The target is a DUF4219 domain-containing protein from flowering plants (Mesangiospermae), possibly a single domain of it: MASPVFTGENYQAWAVKMTSFLEGHDLWETVEDDYEVAPLPDNPTMNQIKLHKERTTRRAKAKSCLYAAVSPTIFTRIMKCDSTKAIWDFLKEEYEGDEKIRGMKVLNLLREFERQ

The starting binder is a nanobody (VHH): EVQLVESGGGVVQPGGSLRLSCAASGFTFRDYTMYWYRQAAGIERELIASIFTDGDTLYVDSVKGRFTISRDNSENTMYLQMNSLRAEDTGLYYCAALHMGDGGDDYFVMYWGQGTLVTVSS

This is the structural model for those sequences.
Amino acid sequence: MASPVFTGENYQAWAVKMTSFLEGHDLWETVEDDYEVAPLPDNPTMNQIKLHKERTTRRAKAKSCLYAAVSPTIFTRIMKCDSTKAIWDFLKEEYEGDEKIRGMKVLNLLREFERQ
Amino acid sequence: EVQLVESGGGVVQPGGSLRLSCAASGFTFRDYTMYWYRQAAGIERELIASIFTDGDTLYVDSVKGRFTISRDNSENTMYLQMNSLRAEDTGLYYCAALHMGDGGDDYFVMYWGQGTLVTVSS
Repeated sequence: MASPVFTGENYQAWAVKMTSFLEGHDLWETVEDDYEVAPLPDNPTMNQIKLHKERTTRRAKAKSCLYAAVSPTIFTRIMKCDSTKAIWDFLKEEYEGDEKIRGMKVLNLLREFERQ
Repeated sequence: EVQLVESGGGVVQPGGSLRLSCAASGFTFRDYTMYWYRQAAGIERELIASIFTDGDTLYVDSVKGRFTISRDNSENTMYLQMNSLRAEDTGLYYCAALHMGDGGDDYFVMYWGQGTLVTVSS
């Protein structure tokens, strides 16, 4: 579903495709909510270890998909985000609004940096 | 030094098959998510397939059912089997590797190969 890499243009189309892709792979939950993975307690049970690994893996997969679906310039802006939700919210805040005005400001800065 | 080296590209007729390889060195291959991308002339680079460390795979709709991504951790190599090739599959195919920090790292690292050319023409 998420065919083209997001370069800062056409956010709405990219976001719809990316959401559908994540939903189709049962990963959208990790992005939509603040998907917390409780730390393992001391002396965890086998079930606690298994659940922790499953939730951590799902979160990591979703994050990997987001990192793979953006341009290298955008990657450098999101690589320090703490969560998949933080990545998604950053992209939404930076690109969703008045796309003509907002997108031109951000894209011009990103394109200028890439040319350096 | 980290290296990703693609091979297996070439010229093939529509309906044909190719198998691409991505040989990796300089990192612990089994700990990385691996990707295939392609880029046709004048078009943005697009992600086409992913393979996670647990062997799970994801594909974009345009290649699903025709392409198969796989990995061999003992040989540090990822593969892309491409069947039923079409003219629109023509392009440079890149492999990429992403390390997702283990909770102590301040950043995530993505490495790229140089690309191998696939041309589908009659």

Numbering is sequential along each chain and follows no antibody scheme. All structures and effects on binding described here are computed by a model, not measured in a laboratory.

The site is largely helical. The nanobody's CDR2 faces target Phe21, His25 and Lys61, CDR1 meets target Ser64 and Ala68, and CDR3 lies against target Lys63, Tyr67, Phe75 and Met79. Framework residues also reach the target's N-terminal loop at Val5.

Each candidate is built from and compared with the reference, the best design so far, which at first is the starting nanobody. Substitutions are always in the binder.

## Candidate 1: F108P

Binder Phe108, in CDR3, rests against target Lys63 and Tyr67. With proline here, predicted binding is much stronger, and this candidate becomes the reference. Pro108 contacts target Tyr67, Phe75 and Met79, while binder Tyr107 gains target Lys80. The compact ring probably suits this nonpolar patch and may also steady the loop.

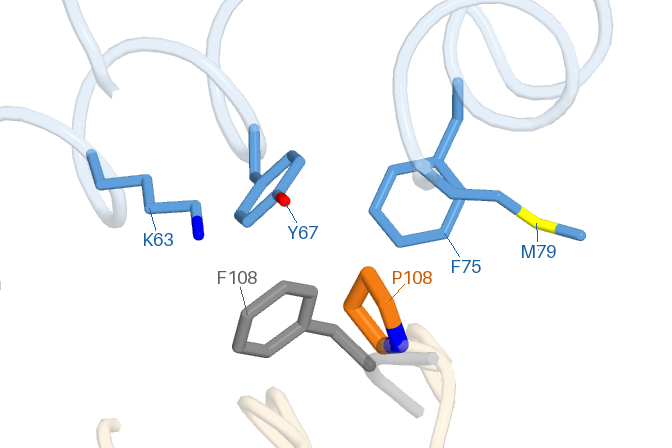
F108P with target Lys63, Tyr67, Phe75 and Met79, showing the old side chain in gray, the new in orange and target residues in blue. The close-ups each come from a single predicted structure, whose polar contacts are dashed; the discussion ignores those that don't recur across predictions.

## Candidate 2: Y35I

In CDR1, Tyr35 hydrogen-bonds to the backbone of target Ser64 and touches target Ala68. Isoleucine is predicted to be neutral, so the reference stays. Ile35 only grazes the alanine, but backbone hydrogen bonds appear elsewhere, to target Ser3 and His25, and may compensate.

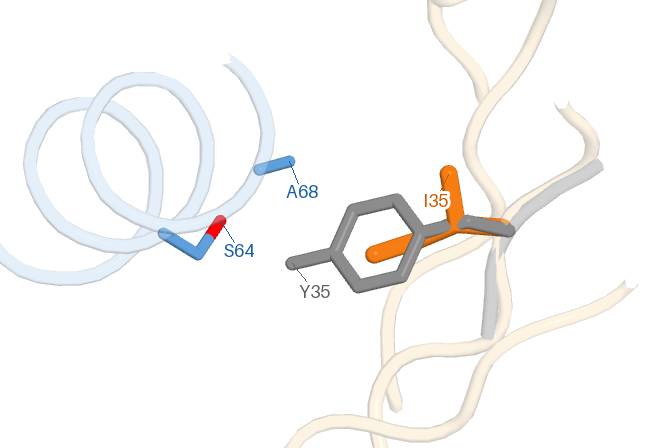
Y35I beside target Ser64 and Ala68.

## Candidate 3: D54K

Asp54 of CDR2 forms a salt bridge with target Lys61. Reversing its charge leaves predicted binding essentially unchanged, and aspartate is kept. Lys54 makes no lasting contact. The bridge seems dispensable, perhaps because binder Asp56 pairs with the same lysine.

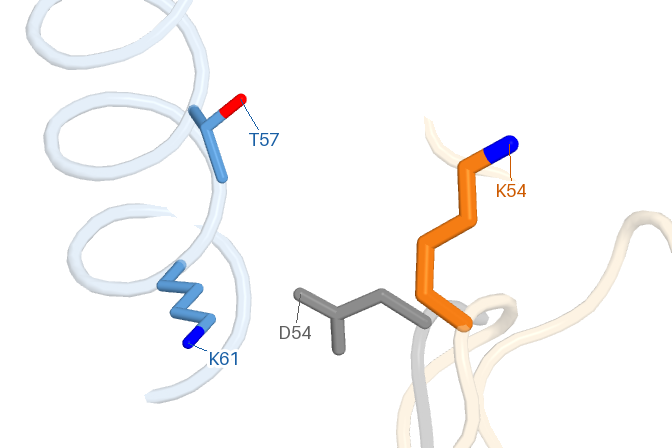
D54K near target Thr57 and Lys61.

## Candidate 4: Y35F and L58D

Binder Tyr35 loses the hydroxyl it offers target Ser64, and CDR2 Leu58, which lies against target Phe21 and His25, becomes aspartate. Predicted binding is weaker, and both are dropped. Phe35 retains only target Ala68, while Asp58 still touches the phenylalanine and hydrogen-bonds to the histidine. A charge beside an aromatic ring may be costly, although neither substitution is tested alone.

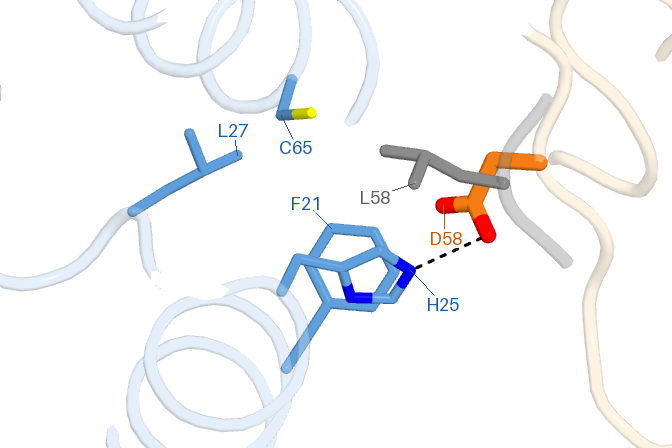
L58D among target Phe21, His25, Leu27 and Cys65.

## Candidate 5: F52T and Y59N

Both positions are in CDR2, where Phe52 leans on target Lys61 and Tyr59 skims target Phe21 and His25. By the model, this candidate is far less likely to bind, and it is set aside. Thr52 hardly reaches the lysine, Asn59 remains peripheral, and the binder's Asp54 salt bridge disappears. Lost packing at position 52 is a plausible cause, but the two effects cannot be separated.

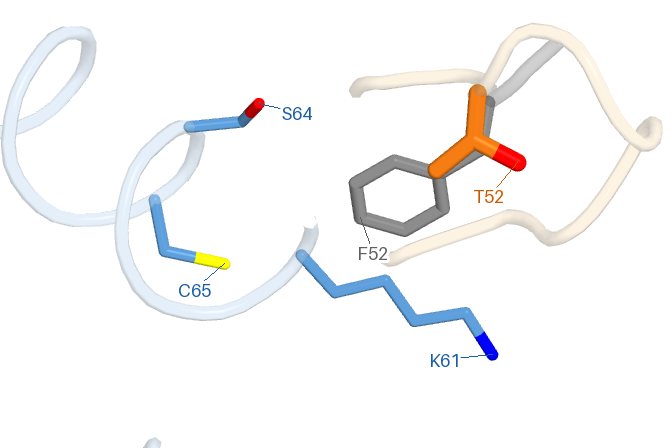
F52T facing target Lys61, Ser64 and Cys65.

## Candidate 6: Y107K and P108I

In CDR3, Tyr107 touches target Met79 and Lys80, and Pro108 touches target Tyr67, Phe75 and Met79. Predicted binding is about the same, so the reference holds. Lys107 finds no steady partner, while Ile108 keeps both aromatic contacts. Another compact nonpolar residue can apparently stand in for proline, even without reaching the methionine.

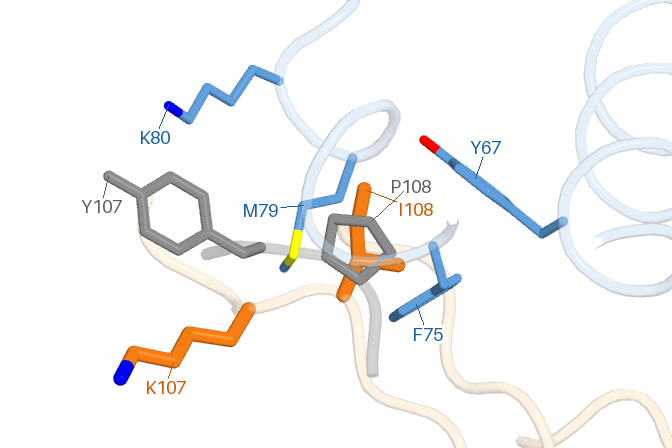
P108I and Y107K with target Tyr67, Phe75, Met79 and Lys80.

## Candidate 7: Y35H and F52L

Binder Tyr35 engages target Ser64 and Ala68, and binder Phe52 meets target Lys61. Changing both is predicted to be deleterious, and neither is kept. His35 lacks the hydrogen bond to the serine, and although Leu52 still touches the lysine, binder Asp54 loses its bridge. Either substitution could be responsible on this evidence.

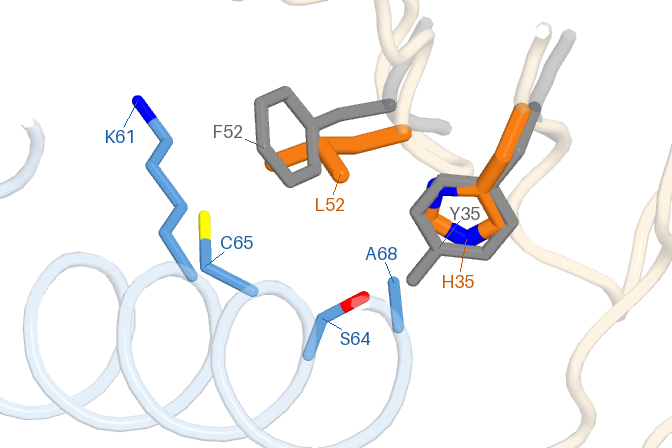
Y35H and F52L alongside target Lys61, Ser64, Cys65 and Ala68.

## Candidate 8: F52L

Here binder Phe52, the neighbor of target Lys61, changes alone. Predicted binding is again reduced, so phenylalanine stays, and this substitution could account for the previous result. Leu52 keeps the lysine contact, but the binder's Asp54 bridge breaks. Since D54K loses that bridge at no evident cost, the likelier explanation is that a flat aromatic ring suits the long, cationic lysine side chain better.

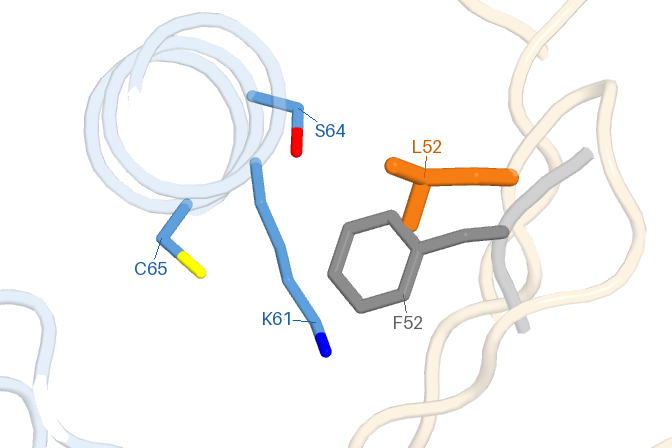
F52L next to target Lys61, Ser64 and Cys65.

## Candidate 9: Y59H

Binder Tyr59 makes only glancing contact with target Phe21 and His25. Histidine has little effect on predicted binding and is not adopted. His59 just brushes target His25, which suggests that this side chain contributes little.

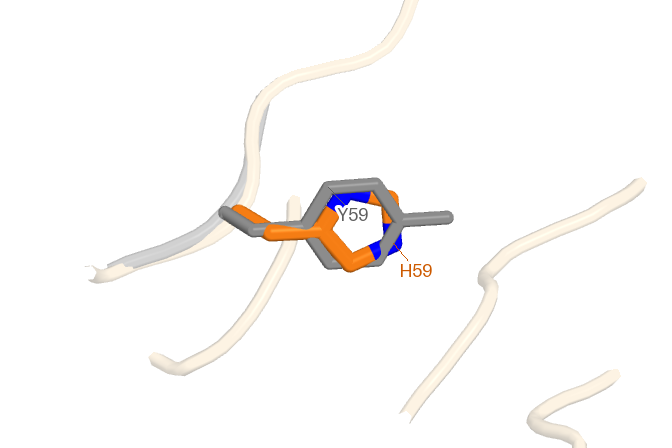
Y59H, with no target residue near enough to draw.

## Candidate 10: P108G

Glycine removes the ring that binder Pro108 sets against target Tyr67, Phe75 and Met79. Predicted binding is much weaker, and proline remains. The model cannot place this nanobody reliably, so there are no contacts to interpret. Lost packing and a floppier CDR3 are both possible causes.

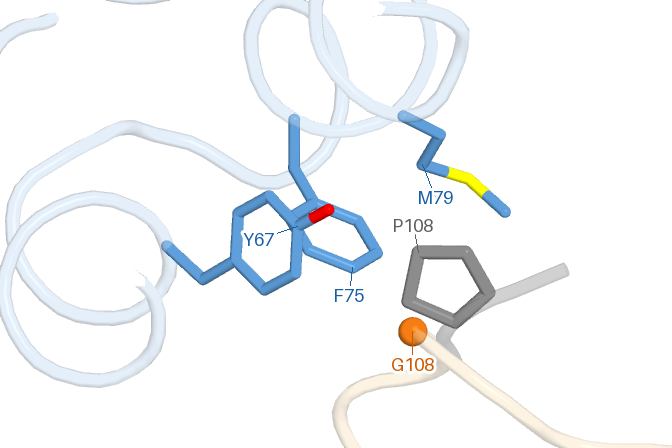
P108G with target Tyr67, Phe75 and Met79.

## Candidate 11: P108Y

Binder Pro108, on the same nonpolar patch, now becomes tyrosine. This is predicted to be strongly deleterious and is discarded. Tyr108 hydrogen-bonds to target Lys63 and touches target Tyr67 and Phe75, but binder Met100 loses target Tyr67 and binder Tyr107 loses target Met79. A large ring probably crowds the loop, consistent with the poorer showing of the original phenylalanine.

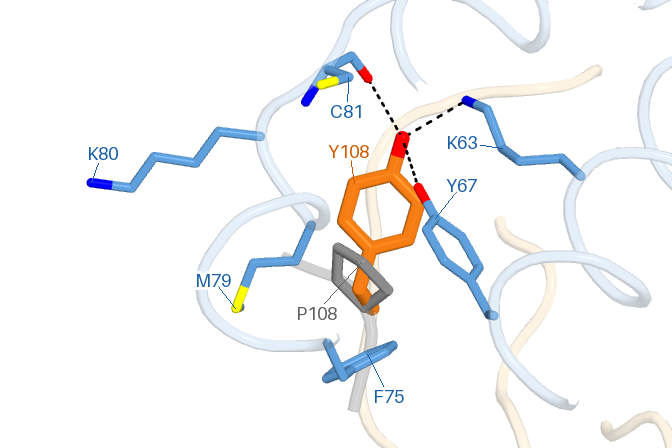
P108Y amid target residues including Lys63, Tyr67, Phe75 and Met79.

## Candidate 12: L58I and P108Y

Tyrosine again replaces binder Pro108, while binder Leu58, against target Phe21 and His25, becomes isoleucine. Predicted binding is greatly reduced, leaving the reference in place. Ile58 preserves both contacts, but Tyr108 lies toward target Lys63 and Tyr67, and binder Met100 loses target Ser64 and Tyr67. Given its effect alone, the tyrosine is the likely cause.

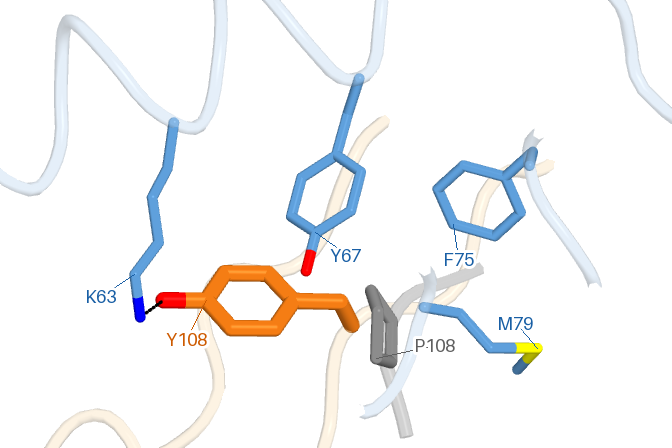
P108Y beside target Lys63, Tyr67, Phe75 and Met79.

## Candidate 13: V109W

Val109 of CDR3 scarcely reaches target Phe75. Tryptophan is predicted to be neutral and is not carried forward. Trp109 only skims target Phe75 and Met79, while binder Met110 loses the phenylalanine. The added bulk seems to stay mostly outside the interface.

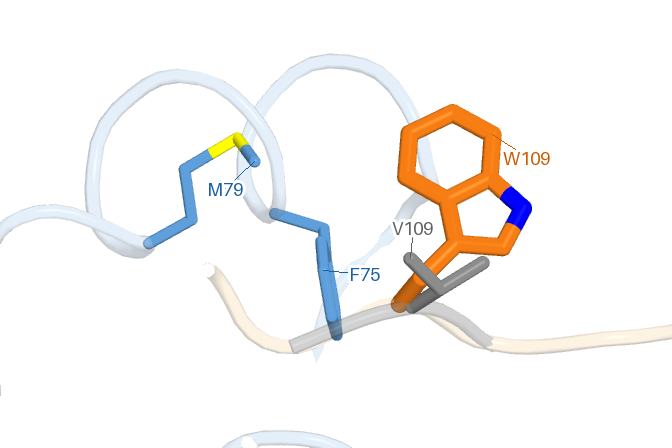
V109W near target Phe75 and Met79.

## Candidate 14: F52E

Glutamate replaces the binder's Phe52 ring beside target Lys61. The model rates this candidate less likely to bind, and the reference stands. Glu52 hydrogen-bonds to target Ser64 instead of pairing with the lysine, and the binder's Asp54 bridge is lost. A polar contact apparently cannot replace aromatic packing here.

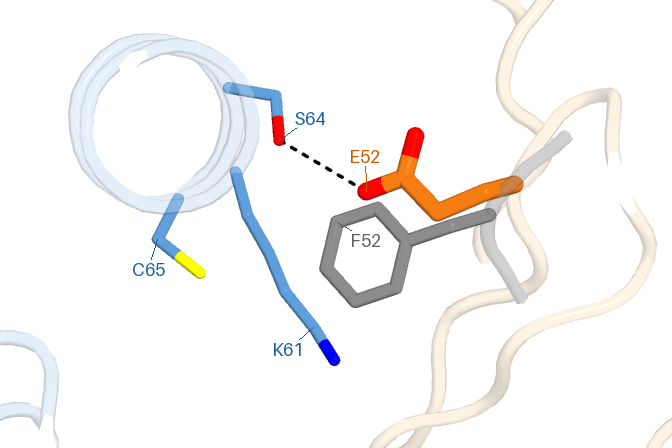
F52E with target Lys61, Ser64 and Cys65.

## Candidate 15: D56R

Asp56 is the other CDR2 acid that forms a salt bridge with target Lys61. With arginine, predicted binding is far weaker, so aspartate is retained. No reliable bound arrangement emerges. Charge repulsion or added bulk may be responsible, and the contrast with D54K suggests that the two acids are not equivalent.

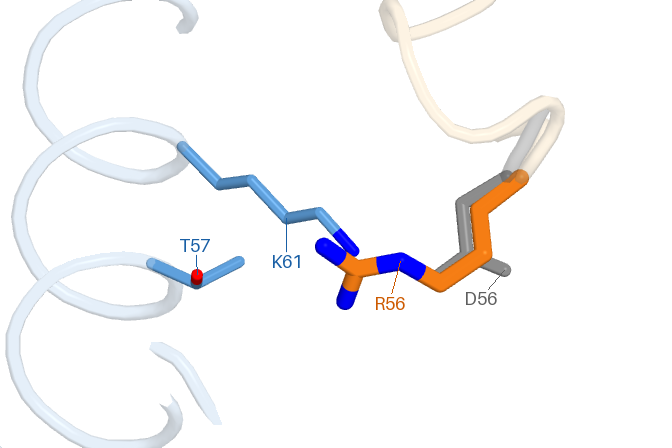
D56R laid onto the reference's pose, with target Thr57 and Lys61.

## Candidate 16: Y35M and L98H

Binder Tyr35 meets target Ser64 and Ala68, while Leu98 of CDR3 nestles against target Ser64, Tyr67 and Phe75. Together the substitutions sharply reduce predicted binding and are dropped. Met35 keeps only the alanine, and His98 hydrogen-bonds to the serine but loses the phenylalanine. Binder Met100 also leaves target Tyr67. Because position 35 tolerates isoleucine, polarity at 98 is the more likely problem, though it is not isolated.

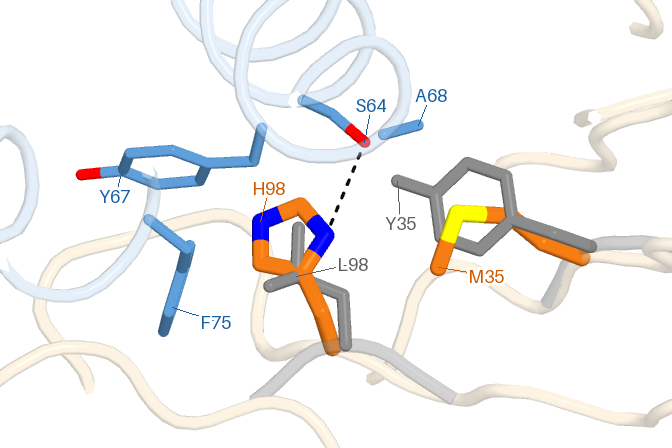
L98H and Y35M facing target Ser64, Tyr67, Ala68 and Phe75.

## Candidate 17: L58M and M100L

Binder Leu58 contacts target Phe21 and His25, and Met100 of CDR3 contacts target Lys63, Ser64 and Tyr67. Predicted binding is improved, and this candidate becomes the reference. Met58 keeps the same partners, Leu100 lies against target Ala60, Lys63 and Tyr67, and binder Phe52 gains target Ser64. The nonpolar surfaces may fit more closely, but neither substitution can be credited alone.

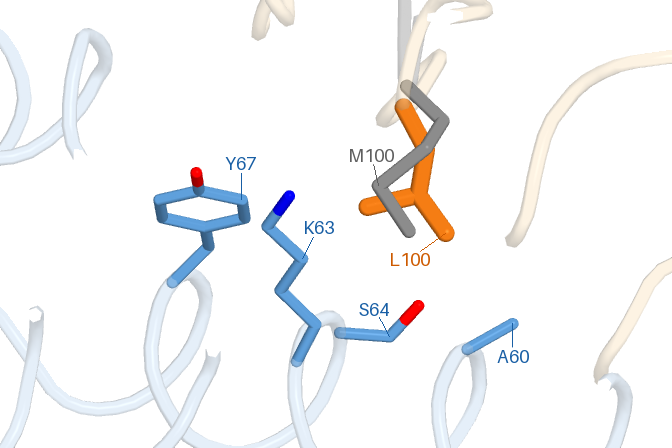
M100L among target Ala60, Lys63, Ser64 and Tyr67.

## Candidate 18: P108G

In the updated reference, binder Pro108 still meets target Tyr67, Phe75 and Met79. Glycine again makes predicted binding much weaker and is rejected. Gly108 hardly touches the patch, and the nanobody shifts, separating framework Tyr37 and Arg45 from target Val5. This suggests that position 108 helps orient the whole binder.

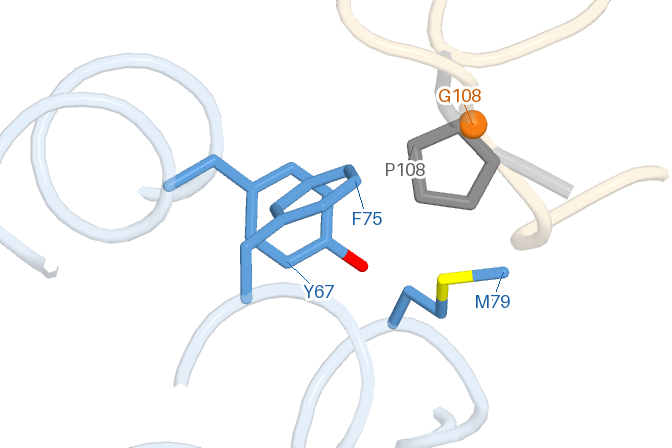
P108G next to target Tyr67, Phe75 and Met79.

## Candidate 19: M110F

Met110 of CDR3 rests on target Ala68 and Phe75. Predicted binding is effectively unchanged with phenylalanine, so methionine stays. Phe110 keeps both partners, while binder Leu98 loses target Phe75. The ring may simply redistribute the packing.

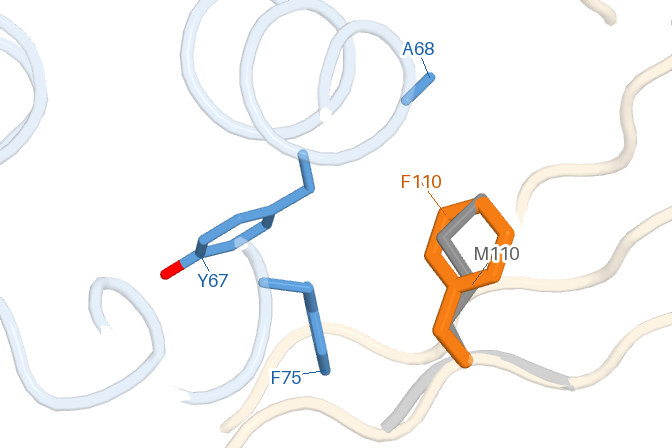
M110F with target Tyr67, Ala68 and Phe75.

## What the predictions favor

The best design overall is candidate 17, which carries F108P, L58M and M100L and has much stronger predicted binding than the start: EVQLVESGGGVVQPGGSLRLSCAASGFTFRDYTMYWYRQAAGIERELIASIFTDGDTMYVDSVKGRFTISRDNSENTMYLQMNSLRAEDTGLYYCAALHLGDGGDDYPVMYWGQGTLVTVSS

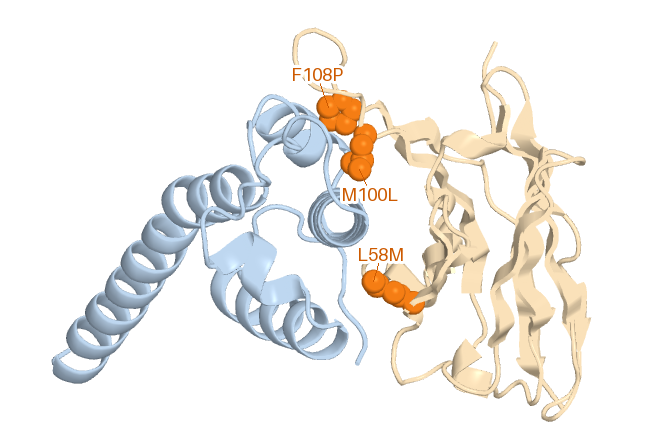
The final complex, with the target in pale blue, the binder in pale orange and side chains that differ from the start as orange spheres.

The predictions favor nonpolar CDR3 side chains around target Tyr67 and Phe75. Binder position 108 calls for a compact one, proline or possibly isoleucine, supported by Leu98, Leu100 and methionine or phenylalanine at 110. In CDR2, they favor aromatic Phe52 and acidic Asp56 against target Lys61, and a nonpolar residue at 58 against target Phe21 and His25. Framework Tyr37 and Arg45 hold the target's N-terminal loop, though neither is varied. Binder positions 54, 59, 107 and 109 appear more permissive, and 35 accepts isoleucine.

The model disfavors glycine or a large aromatic ring at binder position 108, loss of the ring at 52, and arginine at 56. Polar residues at 58 and 98 also look best avoided, although that evidence comes only from paired substitutions.